# Sequence changes in an antibody Fv against a Panacea domain protein

The target is the antitoxin SocA-like Panacea domain-containing protein from Bacillota.

Target sequence: MKAIEVAKWFINELHPEPLKLQKLLYLAQGFSFAFYDRELFEDNIEAWVHGPVVPIVYHEYSSFKYNPISMNYELNDFSKDDQDVLNYVKDNYAKYDSKFLEEMTHNQEPWLMSRDGLDPDEKSDKTISKSAIASYFTSFINQPEEEAWD

Starting Fv, numbered sequentially along each chain: VH: EVQLQQSGPGLVKPSQTLSLTCAISGDSISLSTDGWNWIRQSPSRGLEWLGRTYFYYSWYNDYAVSVKSRITINPDTSKNQFSLQLNSVTPEDTAVYYCARLLPVFIFNLIISVLDVWGQGTMVTVSS VL: QAVVTQPASVSGSPGQSITISCTGTSSRIVTRGSVSWYQQHPGKAPKLIIYELSKRRSGISYRFSGSKSGNTASLTISGLQAEDEANYYCSSFISPISFGGGTKVTVL

Structure prediction before any mutation:
């Protein structure tokens, strides 16, 4: 589907700030690959300085700046499998702010490999490949090794 | 070792407010990102999640849709406790009520959550 | 509707092995994920016994094991003992606050 429709679901449920919305979209795409071996949305994700971003969604909501996106939408029907992914992301990640989620993504292979050869603060619009996202998140369910969040 | 100890009355009249408290030992309600949940159990509904509170720079609450209009969960950081208030109860709210910790666990810089510690349970009967 | 389903009851004689199934209500929810298992004796709180499909919590007997095949996870209790008589609940890790309907285990 389109990333904007997934964004509307998160906006209805959470009223996230624009940058947090981007991290939730990235996580939803990754867990769709991990759980169901398919993309959730067709739109590209880019390796920006502050983590993964879906540019078409970012530009739609950037005028809210650091404020909650206070919109409410009538949604299209989501499949049960897609709703499972969206609820999983909400239940496990929505309590964290955009700075925490940004730091988490900065330690993940999809963002790191797409930034290869760039300075930490160097701007980039390189696409994070869907295969890199799929491989990283799928290894989550195949390698149940505990890592402490310290 | 984390332990959860519940307290509160076991009999509530219809239309009144059900009020329970869960005391935490071995963990801090305000210094961790753990979720502090209330779950109830009845023969007709099984295990039913009601809601949670947690701290991440500020306090947040999540409530099940089925009770959202009637429920309040409050932290008490000075006593390291959290409470449940369920307003306007009916006999359908008769259940055993549990508090439980939802623990976030990091795996490959991704997070899962498990309900790893439960309180002892409080039987609450809603009856005249 | 529950994310996973369980049989209402399972019984066995002492020393036998029994298996409790936990089947996802949507395709692949158990196939590509895992479950946690809770044991609840009468009058007691649920106790997490297995997480991430097959990892036993500290202090849980090796008689308890978890596995999956397709969209069905299984809890196996070998060497069935009287104290294993309890209710058992599964929960998909995709929705950890949603429980199966529970399975009553009876030791004959």
């Amino acid at each position: 589907m389109k990333a904007i429709e997934v964004a509307k679901w998160f906006i209805n449920e959470l009223h996230p700030e624009p940058l947090k919305l981007q991290k939730l979209l990235y996580l939803a795409q990754g867990f769709s690959f991990a759980f169901y071996d398919r993309e959730l949305f067709e739109d590209n994700i880019e390796a920006w300085v502050h983590g993964p971003v879906v540019p078409i969604v970012y530009h739609e909501y950037s005028s809210f700046k650091y404020n909650p996106i206070s919109m409410n939408y009538e949604l299209n029907d989501f499949s049960k499998d897609d709703q499972d992914v969206l609820n999983y992301v909400k239940d496990n990640y929505a309590k964290y702010d955009s700075k925490f989620l940004e730091e988490m993504t900065h330690n993940q292979e999809p963002w790191l490999m797409s930034r290869d050869g760039l300075d930490p603060d160097e701007k980039s619009d390189k696409t994070i490949s869907k295969s890199a996202i799929a491989s990283y998140f799928t290894s989550f369910i195949n390698q149940p090794e505990e890592e402490a969040w310290d | 070792e984390v332990q959860l100890q519940q307290s509160g009355p076991g009999l509530v009249k219809p239309s009144q407010t059900l009020s329970l408290t869960c005391a935490i030992s071995g963990d801090s309600i305000s210094l961790s990102t753990d979720g502090w949940n209330w779950i109830r159990q009845s023969p007709s509904r099984g295990l039913e999640w009601l809601g949670r509170t947690y701290f991440y720079y500020s306090w947040y609450n999540d409530y099940a849709v089925s009770v959202k209009s009637r429920i309040t969960i409050n932290p008490d950081t000075s006593k390291n406790q959290f409470s449940l208030q369920l307003n306007s109860v009916t006999p359908e709210d008769t259940a055993v009520y549990y508090c439980a910790r939802l623990l976030p666990v990091f795996i490959f810089n991704l997070i899962i959550s498990v309900l790893d510690v439960w309180g002892q349970g409080t039987m609450v009967t809603v009856s005249s | 509707q529950a994310v996973v389903t369980q049989p209402a009851s399972v019984s066995g004689s002492p020393g036998q092995s029994i298996t409790i199934s936990c089947t996802g209500t949507s395709s692949r929810i158990v196939t590509r994920g895992s479950v946690s298992w809770y044991q609840q004796h009468p009058g007691k709180a649920p106790k997490l016994i297995i997480y991430e499909l097959s990892k036993r919590r500290s202090g849980i007997s090796y008689r308890f094991s978890g596995s999956k095949s397709g969209n069905t996870a299984s809890l196996t209790i070998s060497g069935l003992q009287a104290e294993d008589e309890a209710n058992y609940y599964c929960s998909s890790f995709i929705s950890p606050i949603s429980f199966g309907g529970g399975t009553k285990v009876t030791v004959l």

All structures and effects on binding described here are computed, not measured.

## 1. Heavy-chain I111P

Heavy-chain I111P is predicted to weaken binding greatly. In CDR-H3, I111 rests against target Y93 and Y96, and its backbone hydrogen-bonds to target Y88 and Y93. Proline lacks an amide hydrogen and constrains the backbone, which may disrupt this arrangement, but the variant cannot be placed reliably on the target.

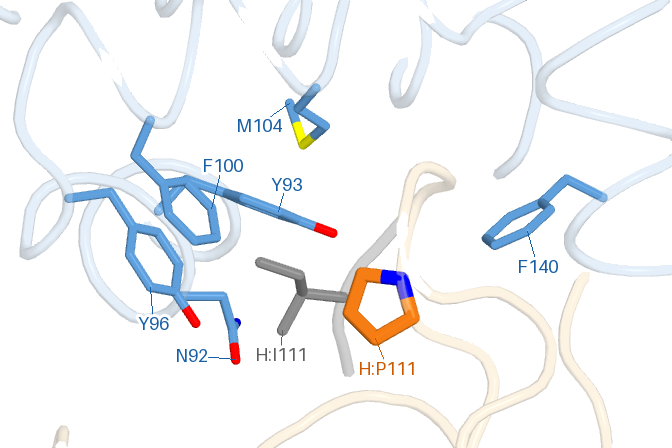
Heavy-chain I111P, with the old side chain gray, the new one orange and target residues, including Y93 and Y96, blue. Throughout, dashed lines are the polar contacts of just the one model drawn; only those that persist from model to model count as bonds in the text.

## 2. Heavy-chain Y56S

With heavy-chain Y56S, the modelled interface improves. The CDR-H2 tyrosine lies against target K95, Y96 and D97, whereas serine touches only K95 and hydrogen-bonds to its backbone. A small hydroxyl may suit this target loop better than a ring, although the pose also shifts and heavy-chain D62 gains a salt bridge to target K90. This variant becomes the parent sequence.

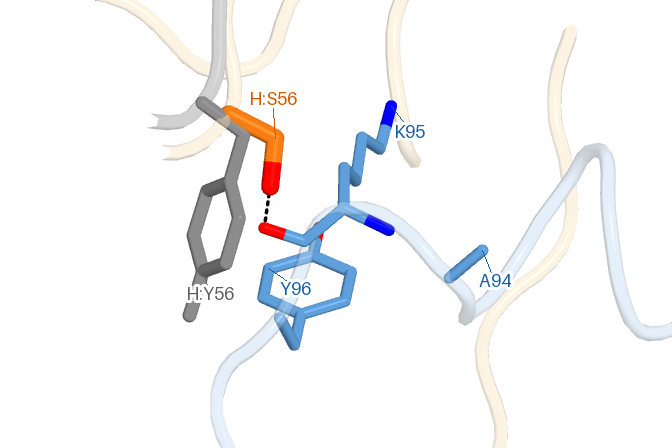
Heavy-chain Y56S beside target A94, K95 and Y96, with the old binder superimposed on the new pose.

## 3. Heavy-chain F108R + light-chain G33L

Heavy-chain F108R + light-chain G33L gives a predicted gain. The CDR-H3 arginine keeps the phenylalanine's contact with target F140 and adds hydrogen bonds to the F140 backbone and, through its own backbone, to target Y136. In CDR-L1, leucine loses the glycine's backbone bond to target Y88 and finds no lasting partner.

The pose shifts, bringing heavy-chain L110 and I112 onto target F140 and breaking the salt bridge to target K90. Arginine's long stem and polar tip plausibly suit this site, but neither change is isolated. Both enter the parent sequence.

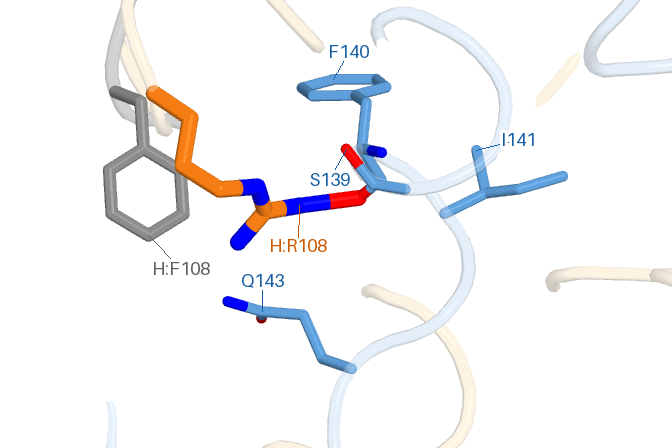
Heavy-chain F108R with target S139, F140, I141 and Q143.

## 4. Heavy-chain I111P

On the updated parent sequence, heavy-chain I111P again causes a large predicted loss. Isoleucine makes the same contacts as in variant 1, and proline again leaves the pose uncertain. The intervening changes apparently do not relax the demands on this backbone.

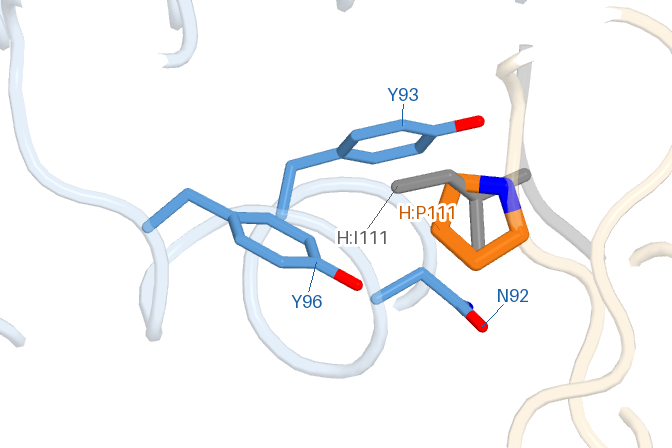
Heavy-chain I111P near target N92, Y93 and Y96.

## 5. Heavy-chain I111P + light-chain F93T

The modelled interface deteriorates sharply with heavy-chain I111P + light-chain F93T. In the parent sequence, F93 of CDR-L3 contacts target F35, Y88, F140 and I141, but the variant yields no dependable structure for comparison. Proline alone produces a large loss, so the threonine's effect cannot be read from this pair.

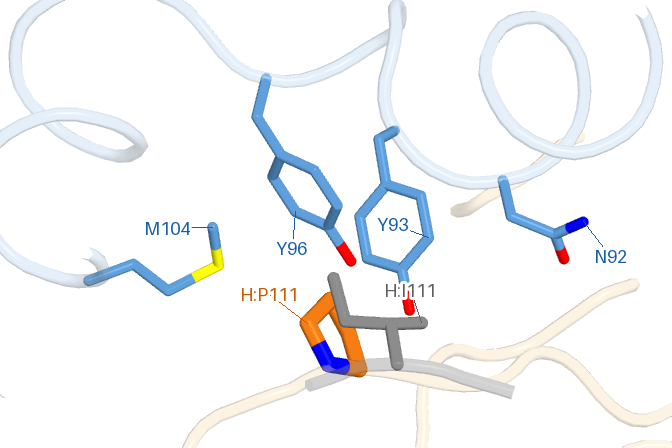
Heavy-chain I111P with target N92, Y93, Y96 and M104.

## 6. Heavy-chain L102E

Heavy-chain L102E is predicted to weaken binding. The CDR-H3 leucine has no persistent target contact, and glutamate only grazes target D91 and K95. Heavy-chain R52 trades its salt bridge with target D91 for a hydrogen bond to that residue's backbone, and heavy-chain Y57 loses its bond to target D97. An extra negative charge near D91 may unsettle this polar network.

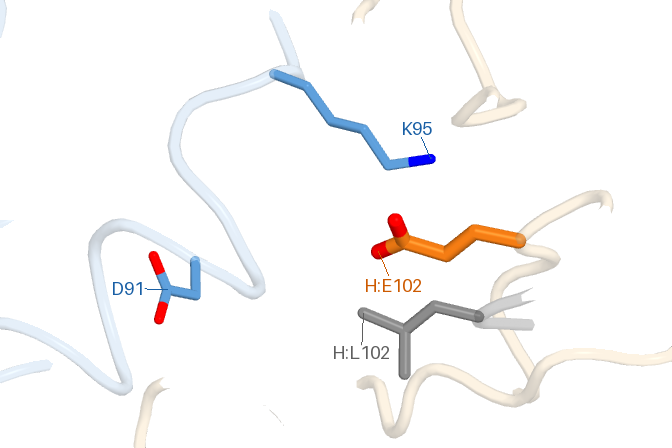
Heavy-chain L102E near target D91 and K95.

## 7. Heavy-chain N109L + light-chain R32I

A large predicted loss follows heavy-chain N109L + light-chain R32I. In CDR-H3, N109 touches target N107 and bonds through its backbone to target Q108. Leucine instead settles among target L27, F31, M104, Y136, F137 and F140 in a shifted pose that lacks the heavy-chain R52 salt bridge. In CDR-L1, isoleucine gives up the arginine's contacts with target I141 and N142. The added hydrophobic contact evidently does not compensate, and either change could be responsible.

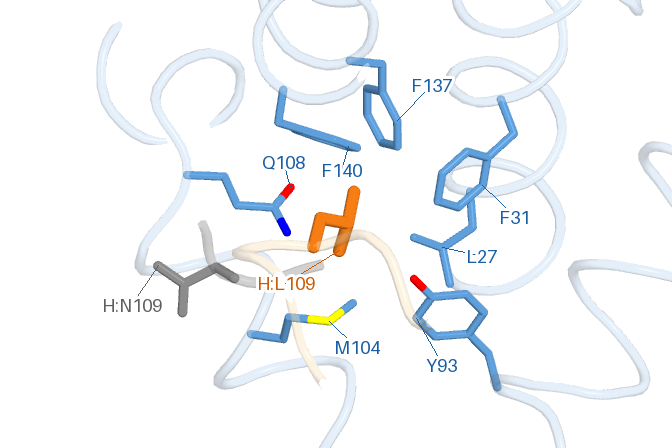
Heavy-chain N109L among target L27, F31, Y93, M104, Q108, F137 and F140.

## 8. Heavy-chain I107V

Heavy-chain I107V leaves predicted binding essentially unchanged. Either side chain at this CDR-H3 position lies against target F140, suggesting that isoleucine's extra carbon is dispensable. The parent sequence keeps I107.

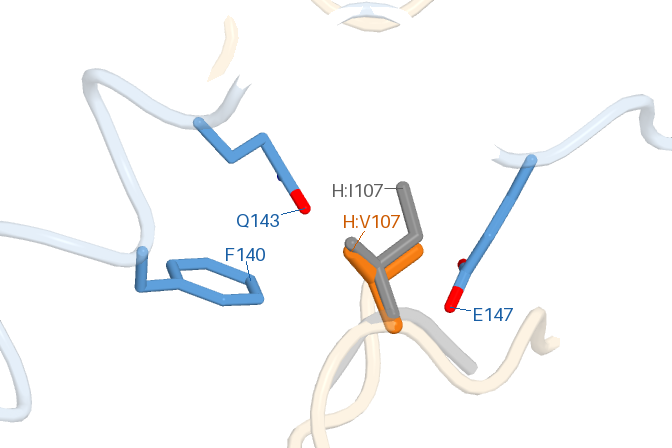
Heavy-chain I107V with target F140, Q143 and E147.

## 9. Heavy-chain D116R + light-chain R32I

Together, heavy-chain D116R + light-chain R32I are predicted to weaken binding substantially. D116 in CDR-H3 only brushes target W149, while light-chain R32 meets target I141 and N142. Neither replacement holds a target contact. R32I is shared with variant 7, which makes it suspect, but the charge reversal could also explain the result.

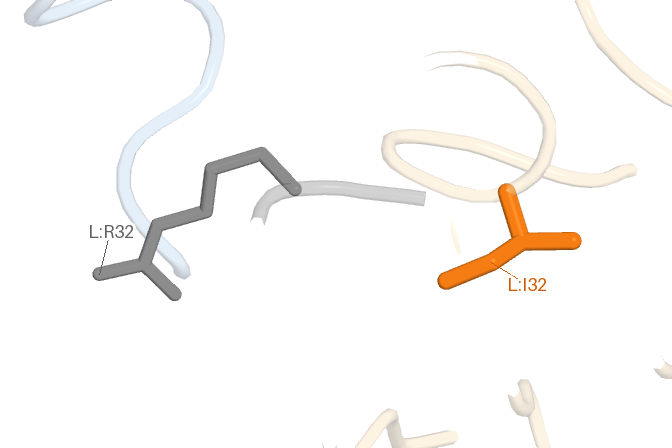
Light-chain R32I, with the old binder superimposed on the new pose and no target residue near enough to draw.

## 10. Heavy-chain I111V + light-chain R28V

Heavy-chain I111V + light-chain R28V is predicted to be roughly neutral. Valine at 111 preserves the backbone bonds to target Y88 and Y93 and the packing against Y93, but no longer reaches target Y96. In CDR-L1, replacing R28 removes a salt bridge to target D81 along with a close approach to the like-charged target R38, and the valine contacts target Y36. These effects may offset one another. Neither change is retained.

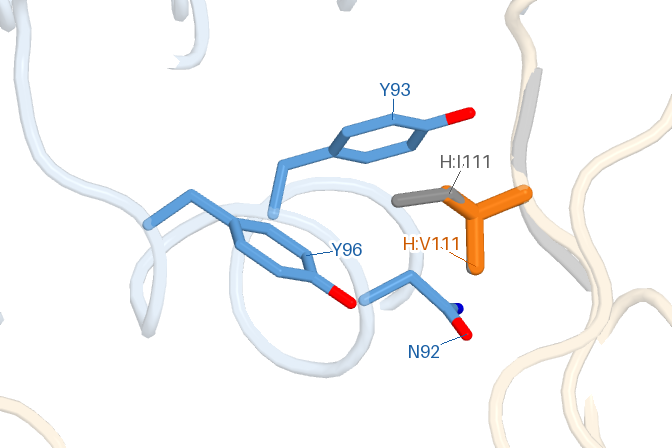
Heavy-chain I111V beside target N92, Y93 and Y96.

## 11. Heavy-chain N109G

With heavy-chain N109G, the modelled interface deteriorates. The backbone bond to target Q108 survives, but contact with target N107 disappears. The asparagine side chain may help seat CDR-H3 on this polar patch, and glycine may also loosen the loop.

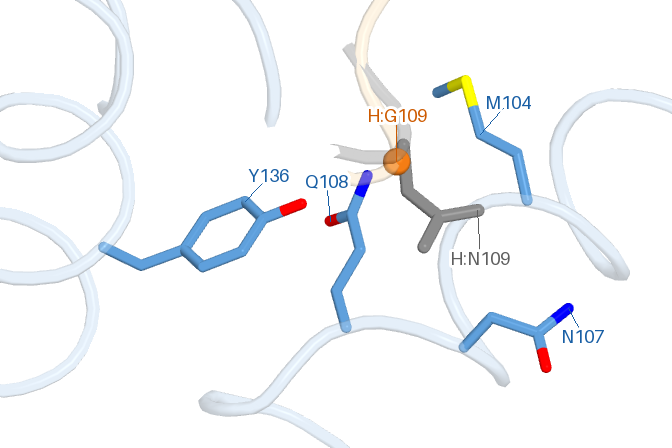
Heavy-chain N109G with target M104, N107, Q108 and Y136.

## 12. Heavy-chain D116G

Heavy-chain D116G produces a large predicted loss. Its marginal contact with target W149 vanishes, heavy-chain R108 leaves target F140, and light-chain V30 leaves target Y36. These differences hardly explain so large an effect. The aspartate may instead support the conformation of CDR-H3 from its base, which would also fit variant 9.

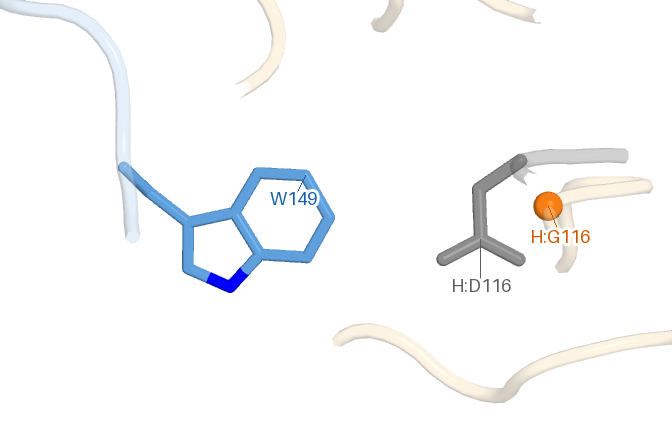
Heavy-chain D116G near target W149.

## 13. Heavy-chain I111F

Heavy-chain I111F is predicted to weaken binding severely. Phenylalanine retains the backbone bonds to target Y88 and Y93 and the packing against target Y93 and Y96, so its contacts do not account for the outcome. Given the proline and valine variants, the site seems to favor a compact, β-branched residue with a free backbone amide.

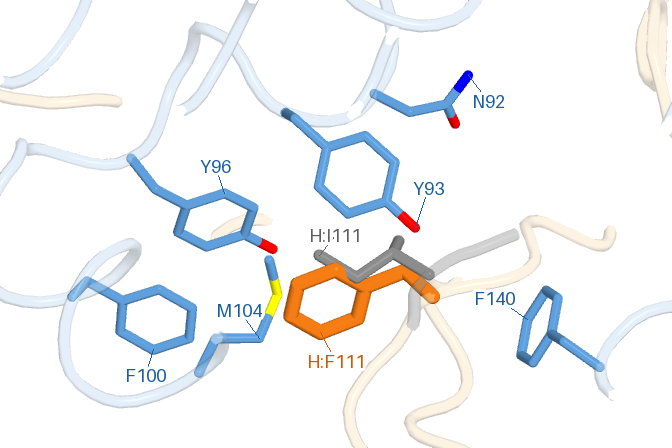
Heavy-chain I111F among target N92, Y93, Y96, F100, M104 and F140.

## 14. Light-chain F93T

On its own, light-chain F93T is predicted to strengthen binding. Threonine keeps the contact with target F35 but gives up those with target Y88, F140 and I141, and heavy-chain R108 disengages from target F140. Lost contacts do not explain a gain, though a smaller side chain may relieve crowding beside CDR-H3. The proline in variant 5 apparently masks this benefit. The change is retained.

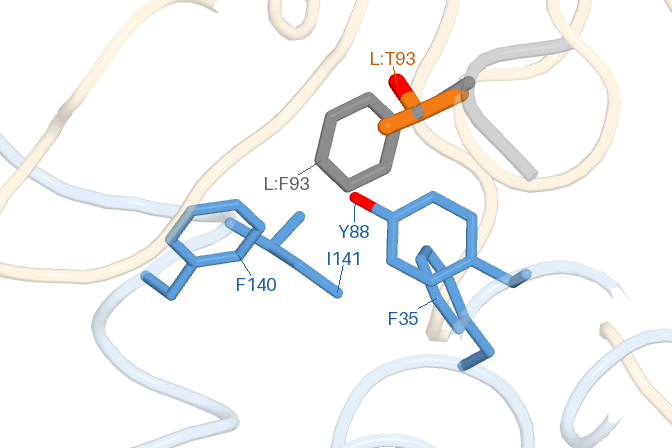
Light-chain F93T with target F35, Y88, F140 and I141.

## Final design and target preferences

The best design carries heavy-chain Y56S + F108R and light-chain G33L + F93T. Its interface is modelled with confidence and shows a large predicted gain over the start.

Final sequence: VH: EVQLQQSGPGLVKPSQTLSLTCAISGDSISLSTDGWNWIRQSPSRGLEWLGRTYFSYSWYNDYAVSVKSRITINPDTSKNQFSLQLNSVTPEDTAVYYCARLLPVFIRNLIISVLDVWGQGTMVTVSS VL: QAVVTQPASVSGSPGQSITISCTGTSSRIVTRLSVSWYQQHPGKAPKLIIYELSKRRSGISYRFSGSKSGNTASLTISGLQAEDEANYYCSSTISPISFGGGTKVTVL

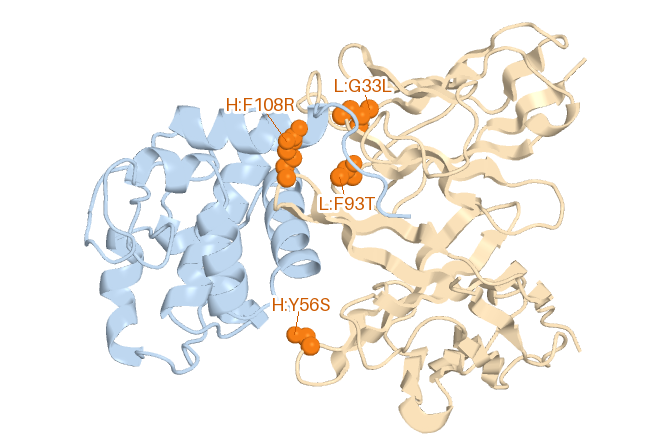
The final complex, with the target pale blue, the binder pale orange and side chains that differ from the start as orange spheres.

The predictions favor an interface carried by CDR-H3, with hydrophobic residues on the target's aromatic surface. Heavy-chain F106 meets target F100, heavy-chain I107 and I112 meet target F140, and heavy-chain L110 sits among target F31, Y136, F137 and F140. Heavy-chain 111 suits isoleucine, and probably valine, with its backbone bonded to target Y88 and Y93.

Polar heavy-chain residues are favored around this core: R52 at target D91, a small S56 at target K95, N109 at target N107 and Q108, and R108 (tested only with light-chain L33) at target Y136 and Q143. Light-chain T93 and I94 cover target F35, with threonine preferred to phenylalanine at 93.

In the heavy chain, the predictions argue against proline or phenylalanine at 111, glutamate at 102, glycine at 109 and replacement of D116. Heavy-chain N109L and light-chain R32I warrant caution, although neither is tested alone. More hydrophobic contact does not by itself bring a predicted gain.